Client: The target is an MmcQ/YjbR family DNA-binding protein from Brevundimonas, and the binder is an antibody Fv.

Target sequence: MTRDEVRALLLSLPGVEDGVSYGEPSFKVAGKFFTWLRPKLDDSIVVHLDNLDERELLIEMDPATFHFTDHYRDHPIVLARIAAVDPVWLKAALERRWRKVAPKRLVKDYDAA

Starting antibody: VH: QVQLQESGPGLVKPSETLSLTCTVSGFSISGAFIHWVRQAPGKGLEWLGVISGTGLTAYNTPFTSRLTISVDTSKNQFSLKLSSVTAADTAVYYCARARQLSLDHWGQGTLVTVSS VL: EIVLTQSPDFQSVTPKEKVTITCRASQSVSNYLHWYQQKPDQSPKLLIKHISTLESGIPSRFSGSGSGTDFTLTINSLEAEDAATYYCQQQYKSPGTFGQGTKLEIK

Backbone model:
């Protein structure tokens, strides 16, 4: 994917708004932090996971796409290189995070459409 | 001593489900990855999928609709099920442990023949 | 998926000679390239991991080299017990894939 394609995917989720945090693109849902892009970390997107075991599996299978830095070691988070990440996987992962962060009304409206 | 042992029926009829177990010992399955690889007679190695010790799985694309890999931690056993088999699924099936993204220990393999 | 092409497919070899097997990847696999030995009626055995690191218990006559897309397994002073099929494998990009194999037989 390209950075513009990832941005478009993020903004396609209801209530997602773009911004900047520490000089890098960030995204919020209804004022709450959703995720951000990390150009400085090998042009990756931060992807929130359910647990550290999921991160280990993704890296076991696909180190070309998935990595992390020491900052994220103990958090259930993986960095996905934008140039290598599969769009279908990323959409599903971002929707999972969005459902946890977004107001329940937005989630209900999304599921009814 | 790290050991892996595959077991299952040697013969399966077409359209039925192939079912195998891999019993492991000599290492903790927590934090481990088990890969399944098969080899048709006289042919090369084909990667089928992987499972973590906590049951997270990933499958090779051609098998995603037919393949289920699971773990029973209380028995130190991993299982493979492949549905709707044909003669093309005749192979020796291996389970193997991954360390540092390489398969450092393999079971002896079990031959499964798909025939009427 | 990443295709690994080995060369040669088959080779008749003489003991004590140097043997070279190549593996070419269709795209970069970084250092996630491994070599396995499979003797007749046996399971594969890890020989070399990450291009050039010998697995514990593997004789020093085996070595690996290469980078990116082009890799080589070398057997320096072949032994009769080295008659086997050799496979390269990448685990850099899903799905993990194997080369088609190189069979070595003793003359």
């Amino acid at each position: 994917m390209t950075r513009d394609e990832v941005r478009a995917l993020l903004l396609s989720l209801p209530g997602v708004e773009d911004g900047v945090s520490y000089g890098e693109p960030s995204f919020k849902v209804a004022g709450k932090f959703f995720t951000w892009l990390r150009p400085k970390l090998d042009d990756s997107i931060v992807v929130h996971l359910d647990n550290l075991d999921e991160r280990e599996l993704l890296i076991e299978m696909d180190p070309a796409t998935f990595h992390f830095t020491d900052h994220y070691r103990d958090h259930p988070i993986v960095l996905a290189r934008i140039a290598a990440v599969d769009p279908v996987w990323l959409k599903a992962a971002l929707e999972r995070r969005w459902r946890k962060v977004a107001p329940k009304r937005l989630v209900k409206d999304y599921d009814a459409a | 001593q790290v050991q892996l042992q595959e077991s299952g029926p040697g013969l399966v009829k077409p359209s039925e489900t192939l079912s195998l177990t891999c019993t492991v010992s000599g290492f903790s399955i927590s934090g481990a990855f088990i890969h399944w690889v098969r080899q048709a007679p006289g042919k090369g190695l084909e990667w089928l999928g992987v499972i973590s010790g906590t049951g997270l799985t990933a499958y090779n694309t051609p098998f995603t609709s037919r393949l289920t890999i699971s773990v029973d931690t209380s028995k130190n056993q991993f299982s493979l099920k492949l549905s709707s088999v044909t003669a093309a699924d005749t192979a020796v099936y291996y389970c193997a442990r991954a360390r540092q993204l390489s398969l450092d220990h393999w079971g002896q393999g079990t031959l499964v023949t798909v025939s009427s | 998926e990443i295709v690994l092409t080995q060369s040669p497919d088959f080779q008749s070899v003489t003991p004590k000679e140097k043997v070279t097997i190549t593996c070419r990847a269709s795209q970069s696999v970084s250092n996630y390239l491994h070599w396995y030995q499979q003797k007749p009626d046996q399971s594969p055995k890890l020989l070399i991991k990450h291009i050039s690191t010998l697995e514990s218990g593997i004789p020093s006559r085996f070595s690996g080299s290469g980078s990116g897309t082009d890799f080589t397994l070398t057997i320096n002073s072949l032994e009769a017990e080295d008659a086997a099929t050799y496979y390269c494998q990448q685990q850099y990009k899903s799905p993990g894939t194997f080369g088609q194999g190189t069979k070595l037989e003793i003359k």

Where does the antibody sit?

Consultant: On an acidic helix and the loop after it, roughly target Asp53 to Ala64. The heavy chain covers the helix, and the light chain meets its end and the loop. All structures and binding effects here are predictions, not measurements. Numbering runs sequentially along each chain, and residues with no chain label are the target's.

Client: What happens with isoleucine in place of heavy-chain Phe33, serine in place of heavy-chain Thr54 and arginine in place of heavy-chain Leu101?

Consultant: Predicted affinity falls. Originally the phenylalanine lies against target Glu56, Leu57 and Glu60, the threonine hydrogen-bonds to Asp53, and the leucine touches Glu60. The mutant has no reliable modelled pose, so the cause is unclear.

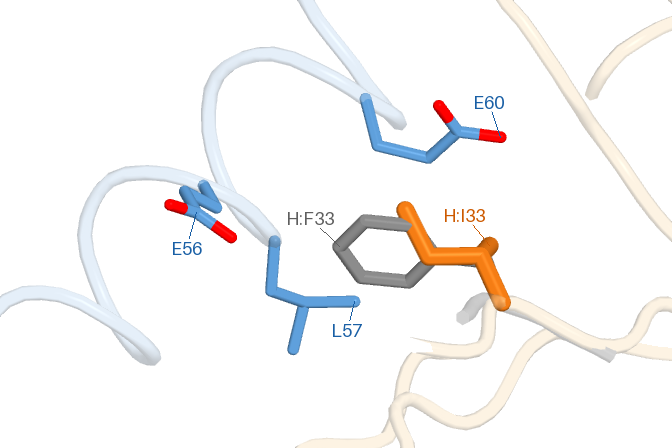
Isoleucine in place of heavy-chain Phe33 near target Glu56, Leu57 and Glu60, with the old side chain gray, the new orange and target residues blue. In every panel, a dashed line is a polar contact in that particular model; the discussion ignores those that don't recur across predictions.

Client: And serine in place of heavy-chain Phe33, alone?

Consultant: That is expected to hurt badly. No dependable pose emerges, but a small polar side chain probably cannot replace this CDR-H1 ring's broad contact with the helix.

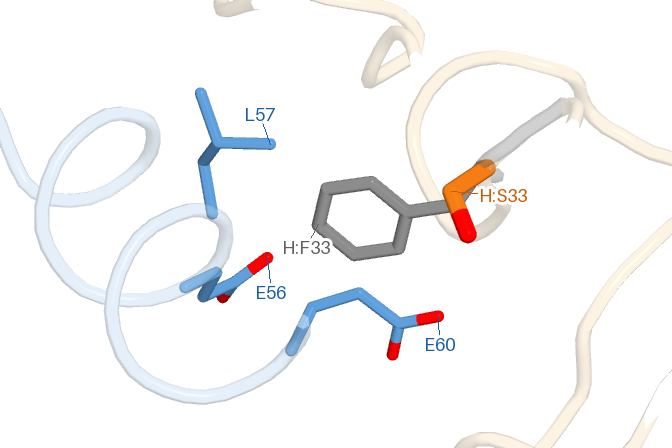
Serine in place of heavy-chain Phe33, by target Glu56, Leu57 and Glu60.

Client: Proline in place of light-chain Ser94?

Consultant: The calculation disfavors it. This CDR-L3 serine touches target Met61 and Asp62 and forms a backbone-to-backbone hydrogen bond with Met61. Proline restricts the backbone and lacks an amide hydrogen, which may disrupt that bond, though the mutant's placement is uncertain.

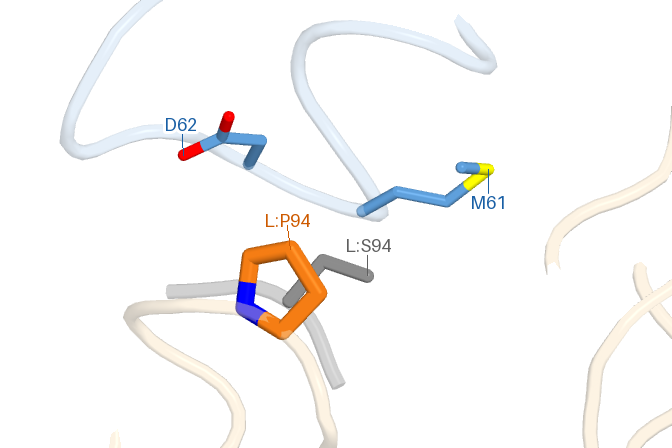
Proline in place of light-chain Ser94, near target Met61 and Asp62.

Client: Arginine in place of light-chain Gln91?

Consultant: Predicted affinity rises sharply, and this becomes the current lead. The glutamine only grazes the target, whereas arginine forms a salt bridge with Glu60 and hydrogen-bonds to its backbone. Its reach and positive charge likely explain the gain. Elsewhere, heavy-chain Trp47 picks up Met61, and light-chain Tyr92 leaves Pro63.

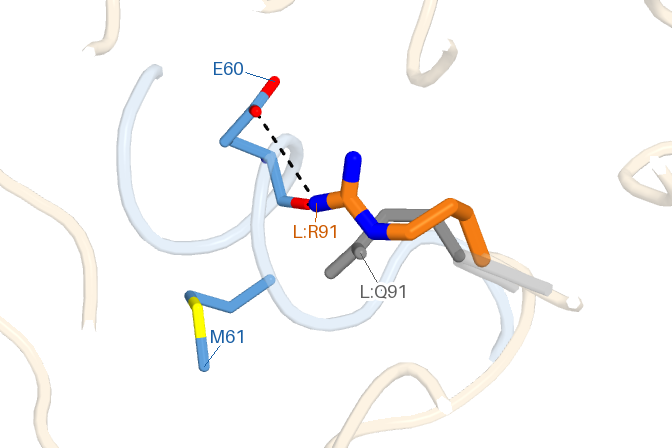
Arginine in place of light-chain Gln91, with target Glu60 and Met61.

Client: What about methionine in place of heavy-chain Val50 with asparagine in place of heavy-chain Ala98?

Consultant: By the model, that mutant is much less likely to bind. The valine rests on target Met61, and the alanine just reaches Glu60. Larger side chains may crowd the helix, but there is no trustworthy pose to confirm it.

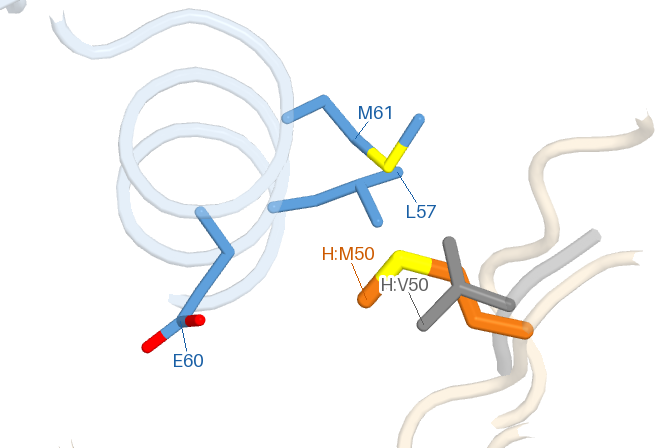
Methionine in place of heavy-chain Val50, near target Leu57, Glu60 and Met61.

Client: Leucine in place of heavy-chain Phe33 and isoleucine in place of heavy-chain Leu56?

Consultant: The pair is strongly disfavored by the calculation. The new leucine keeps target Glu56 and Glu60 but misses Leu57, while the isoleucine trades Asp53 for Leu57. Hydrophobic character alone seems insufficient, although neither mutation is isolated.

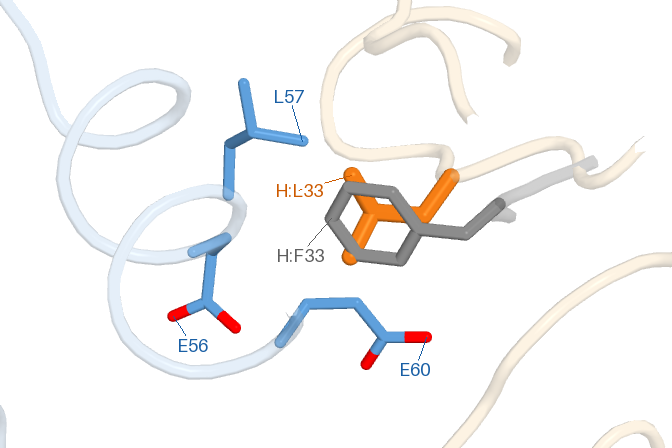
Leucine in place of heavy-chain Phe33, beside target Glu56, Leu57 and Glu60.

Client: Serine in place of heavy-chain Ala98, with glycine in place of light-chain Ser94?

Consultant: Together they are expected to hurt. The new serine hydrogen-bonds to target Glu60, but glycine loses the backbone bond and most contact with Met61, perhaps because the loop loosens. Heavy-chain Leu56 also loses Glu54.

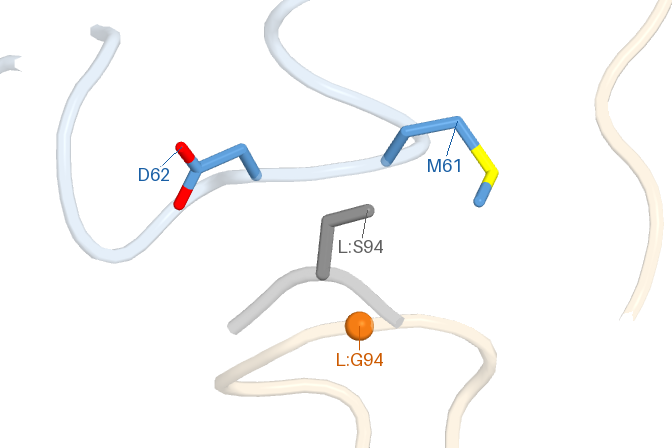
Glycine in place of light-chain Ser94, by target Met61 and Asp62.

Client: Leucine in place of heavy-chain Ser52 and glutamine in place of light-chain Arg91?

Consultant: Predicted affinity falls steeply. Leucine adds contact with target Asp53, and light-chain Tyr92 regains Pro63, but glutamine gives up both the salt bridge and the hydrogen bond to Glu60. That loss probably dominates.

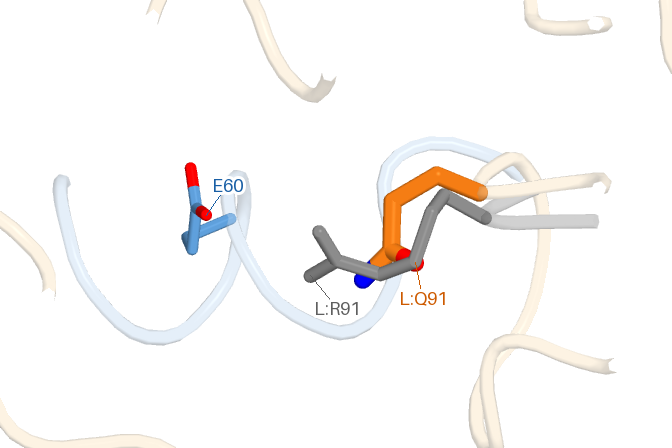
Glutamine in place of light-chain Arg91, with target Glu60.

Client: How about serine in place of heavy-chain Ala98 with arginine in place of light-chain Lys93?

Consultant: The calculation favors this mutant, so both mutations join the current lead. Serine again hydrogen-bonds to target Glu60 from CDR-H3, and arginine touches Ala64 as lysine does. The added bond is a plausible reason, but the two contributions cannot be separated.

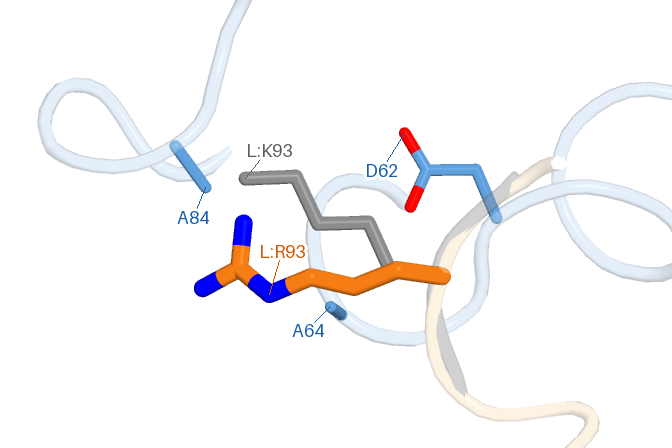
Arginine in place of light-chain Lys93, near target Asp62, Ala64 and Ala84.

Client: Lysine in place of heavy-chain Phe33, leucine in place of heavy-chain Val50 and lysine in place of heavy-chain Leu101?

Consultant: Binding becomes far less likely, by the model. The lysine replacing the ring forms a salt bridge with target Glu56 but loses Leu57, which the new leucine reaches. The other lysine trades Pro63 for Ile59. Complementary charge apparently cannot make up for the original nonpolar fit.

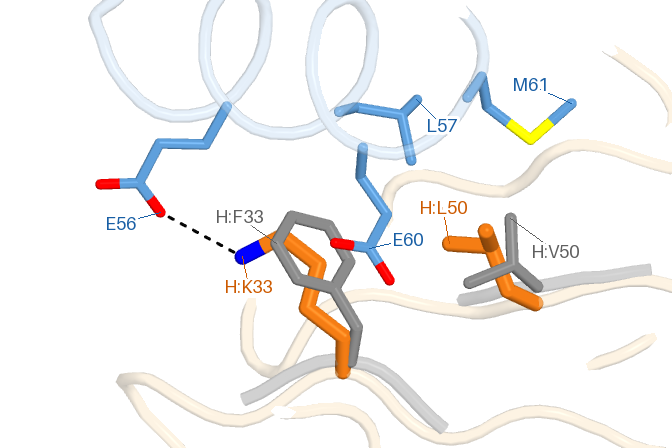
Lysine in place of heavy-chain Phe33 and leucine in place of heavy-chain Val50, with target Glu56, Leu57, Glu60 and Met61.

Client: Serine in place of heavy-chain Ala58?

Consultant: It lowers predicted affinity. This CDR-H2 alanine sits against target Met61, while serine makes no lasting contact. A hydroxyl presumably suits the greasy methionine less well.

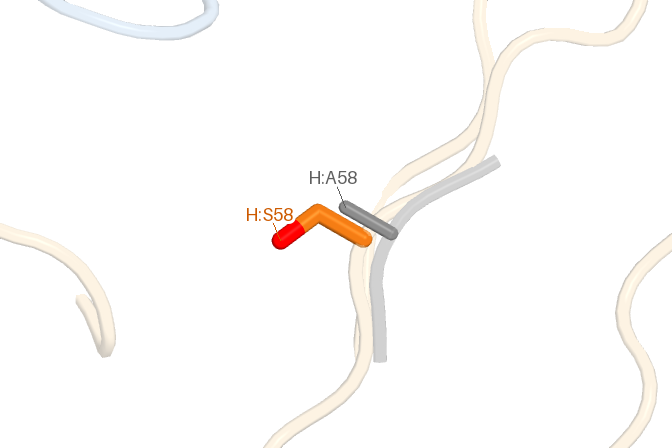
Serine in place of heavy-chain Ala58, with no target residue near enough to draw.

Client: Asparagine in place of heavy-chain His35 and methionine in place of light-chain Tyr92?

Consultant: These are expected to hurt greatly. Histidine touches and hydrogen-bonds to target Glu60, and the shorter asparagine does neither. Methionine still meets Ala64 but lacks the tyrosine's backbone bond. Either loss could matter, despite heavy-chain Leu56 gaining Leu57.

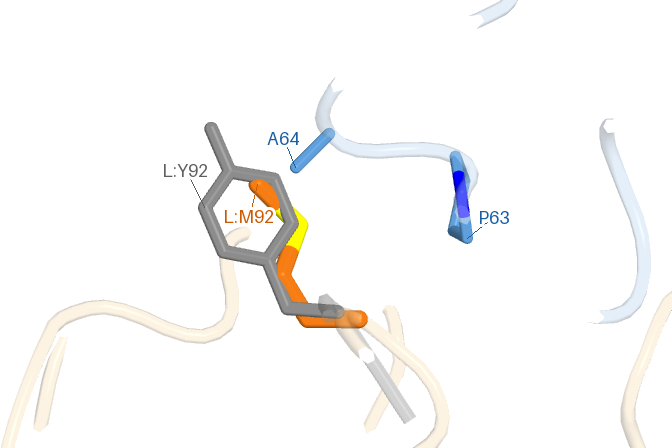
Methionine in place of light-chain Tyr92, beside target Pro63 and Ala64.

Client: Arginine in place of heavy-chain Thr54 and tryptophan in place of light-chain Ser94?

Consultant: Predicted affinity is about level, so the current lead stays. Arginine exchanges a hydrogen bond to target Asp53 for a salt bridge. Tryptophan loses the backbone bond to Met61 but gains contact and a backbone hydrogen bond with Asp62. These trades may roughly cancel.

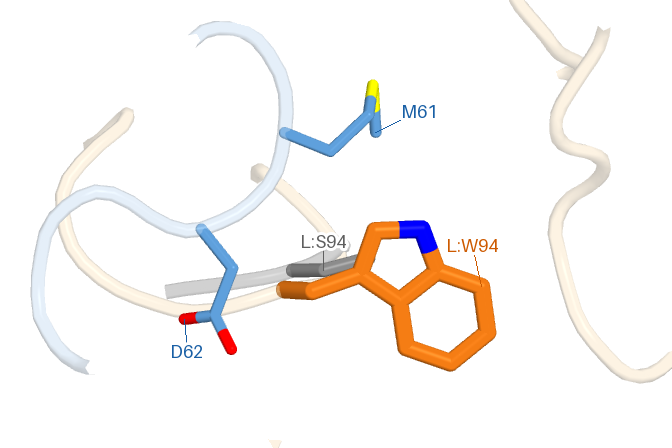
Tryptophan in place of light-chain Ser94, near target Met61 and Asp62.

Client: Tyrosine in place of heavy-chain Phe33 and lysine in place of light-chain Arg93?

Consultant: The model makes this mutant less likely to bind. Tyrosine keeps only target Leu57, and lysine loses Ala64. Heavy-chain Thr54 no longer nestles against Asp53, and light-chain Ser94 loses its backbone bond to Met61. The added hydroxyl may shift the interface, though it is not tested alone.

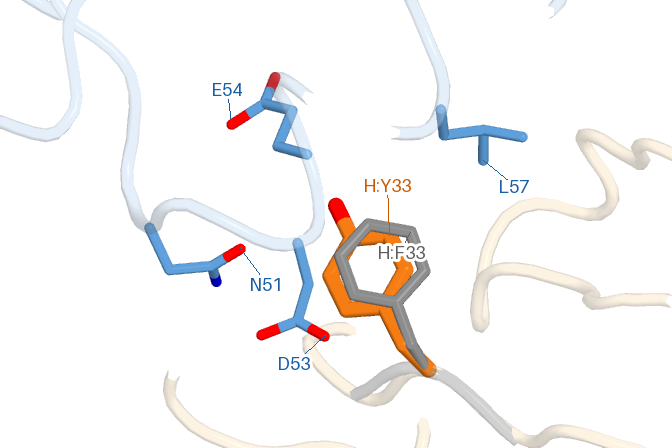
Tyrosine in place of heavy-chain Phe33, with target Asn51, Asp53, Glu54 and Leu57.

Client: Arginine in place of light-chain Tyr32?

Consultant: The calculation is essentially indifferent, and the current lead stands. The CDR-L1 tyrosine lies on target Pro63. Arginine instead forms a salt bridge with Asp74 and hydrogen-bonds to the Arg73 backbone, but approaches the like-charged Arg55. The antibody docks differently, so this is more than a local exchange.

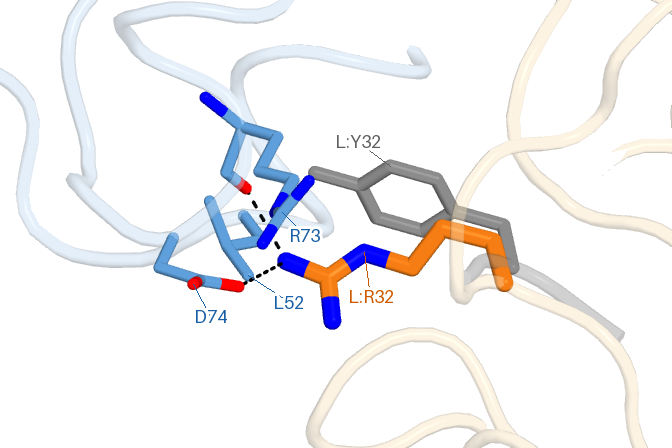
Arginine in place of light-chain Tyr32, by target Leu52, Arg73 and Asp74.

Client: Serine in place of heavy-chain Thr54, glutamine in place of light-chain Arg91 and lysine in place of light-chain Arg93?

Consultant: Predicted affinity drops. Serine keeps the hydrogen bond to target Asp53 without threonine's packing, and lysine still touches Ala64. Glutamine hydrogen-bonds to Glu60 here but cannot form a salt bridge, suggesting that the charge matters. Heavy-chain Trp47 also loses Met61, while light-chain Tyr92 regains Pro63.

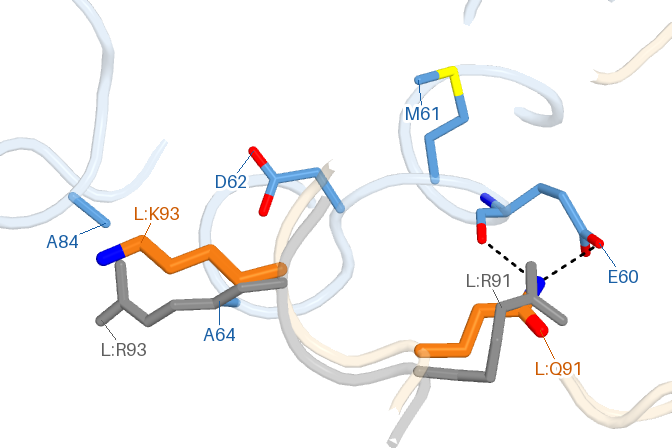
Lysine in place of light-chain Arg93 and glutamine in place of light-chain Arg91, near target Glu60, Met61, Asp62 and Ala64.

Client: Leucine in place of heavy-chain Phe33, aspartate in place of heavy-chain Thr54 and leucine in place of heavy-chain Ser98?

Consultant: The calculation heavily disfavors that combination. The pose changes, with both leucines meeting target Asp53 and neither reaching Glu60. Aspartate loses the threonine's hold on Asp53, plausibly through charge repulsion.

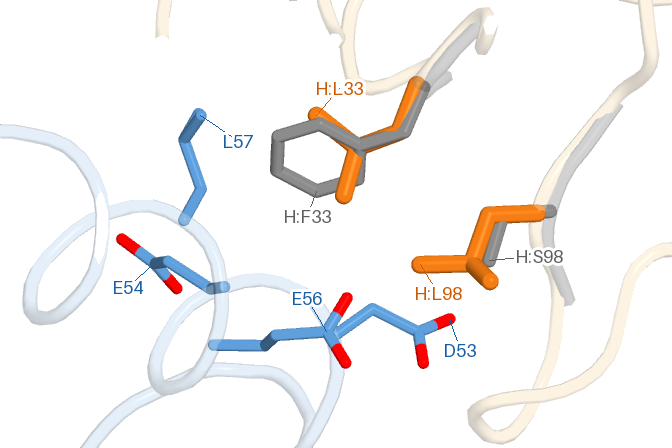
Leucines in place of heavy-chain Phe33 and heavy-chain Ser98, with target Asp53, Glu54, Glu56 and Leu57.

Client: Glycine in place of heavy-chain Ala58, aspartate in place of heavy-chain Gln100 and asparagine in place of light-chain Ser94?

Consultant: This set is expected to help, and all three enter the current lead. Asparagine keeps the backbone bond to target Met61 while adding contact and a backbone hydrogen bond with Asp62. Glycine only brushes Leu57 and Met61, heavy-chain Trp47 loses Met61, and the aspartate, like the glutamine, has no stable target contact. The asparagine offers the clearest explanation, but no mutant isolates it.

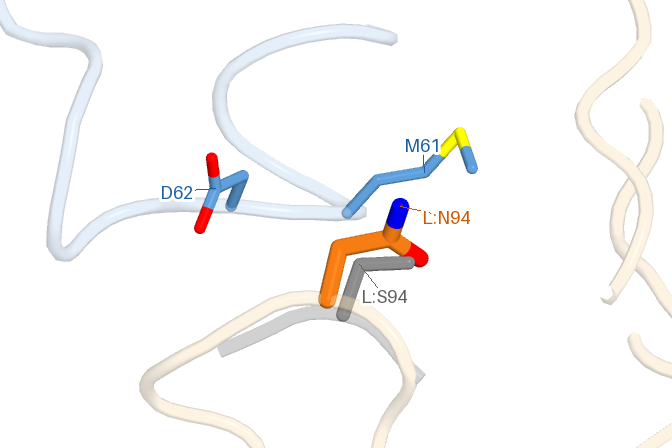
Asparagine in place of light-chain Ser94, beside target Met61 and Asp62.

Client: Which design comes out best overall?

Consultant: That one, with a confidently modelled interface and predicted affinity far above the start. It carries heavy-chain Gly58, Ser98 and Asp100, and light-chain Arg91, Arg93 and Asn94.

Its sequence: VH: QVQLQESGPGLVKPSETLSLTCTVSGFSISGAFIHWVRQAPGKGLEWLGVISGTGLTGYNTPFTSRLTISVDTSKNQFSLKLSSVTAADTAVYYCARSRDLSLDHWGQGTLVTVSS VL: EIVLTQSPDFQSVTPKEKVTITCRASQSVSNYLHWYQQKPDQSPKLLIKHISTLESGIPSRFSGSGSGTDFTLTINSLEAEDAATYYCQQRYRNPGTFGQGTKLEIK

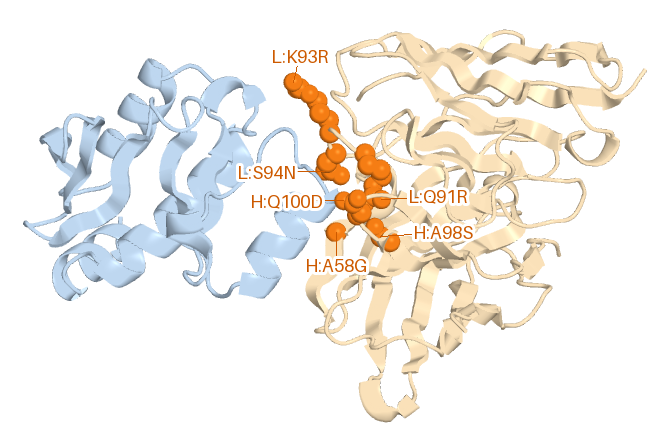
The whole final complex, with the target pale blue, the antibody pale orange and side chains that differ from the start as orange spheres.

Client: So what does this target want from a binder?

Consultant: The predictions favor surrounding target Glu60 with a positive charge from light-chain Arg91 and hydrogen bonds from heavy-chain His35 and Ser98. Along the helix they favor phenylalanine at heavy-chain 33, a compact valine at heavy-chain 50 against Met61, and a hydrogen-bond donor at heavy-chain 54 for Asp53. Toward the loop, they favor backbone bonds from light-chain 92 to Ala64 and from light-chain 94 to Met61 and Asp62.

They disfavor serine at heavy-chain 58 and every mutant that replaces heavy-chain Phe33, removes light-chain Arg91 or puts proline or glycine at light-chain 94. Bulkier residues at heavy-chain 50 or 98 and an acid facing Asp53 also look risky, though those appear only in combinations. Acidic as the site is, added positive charge is clearly favored only where it reaches Glu60 without replacing a nonpolar contact.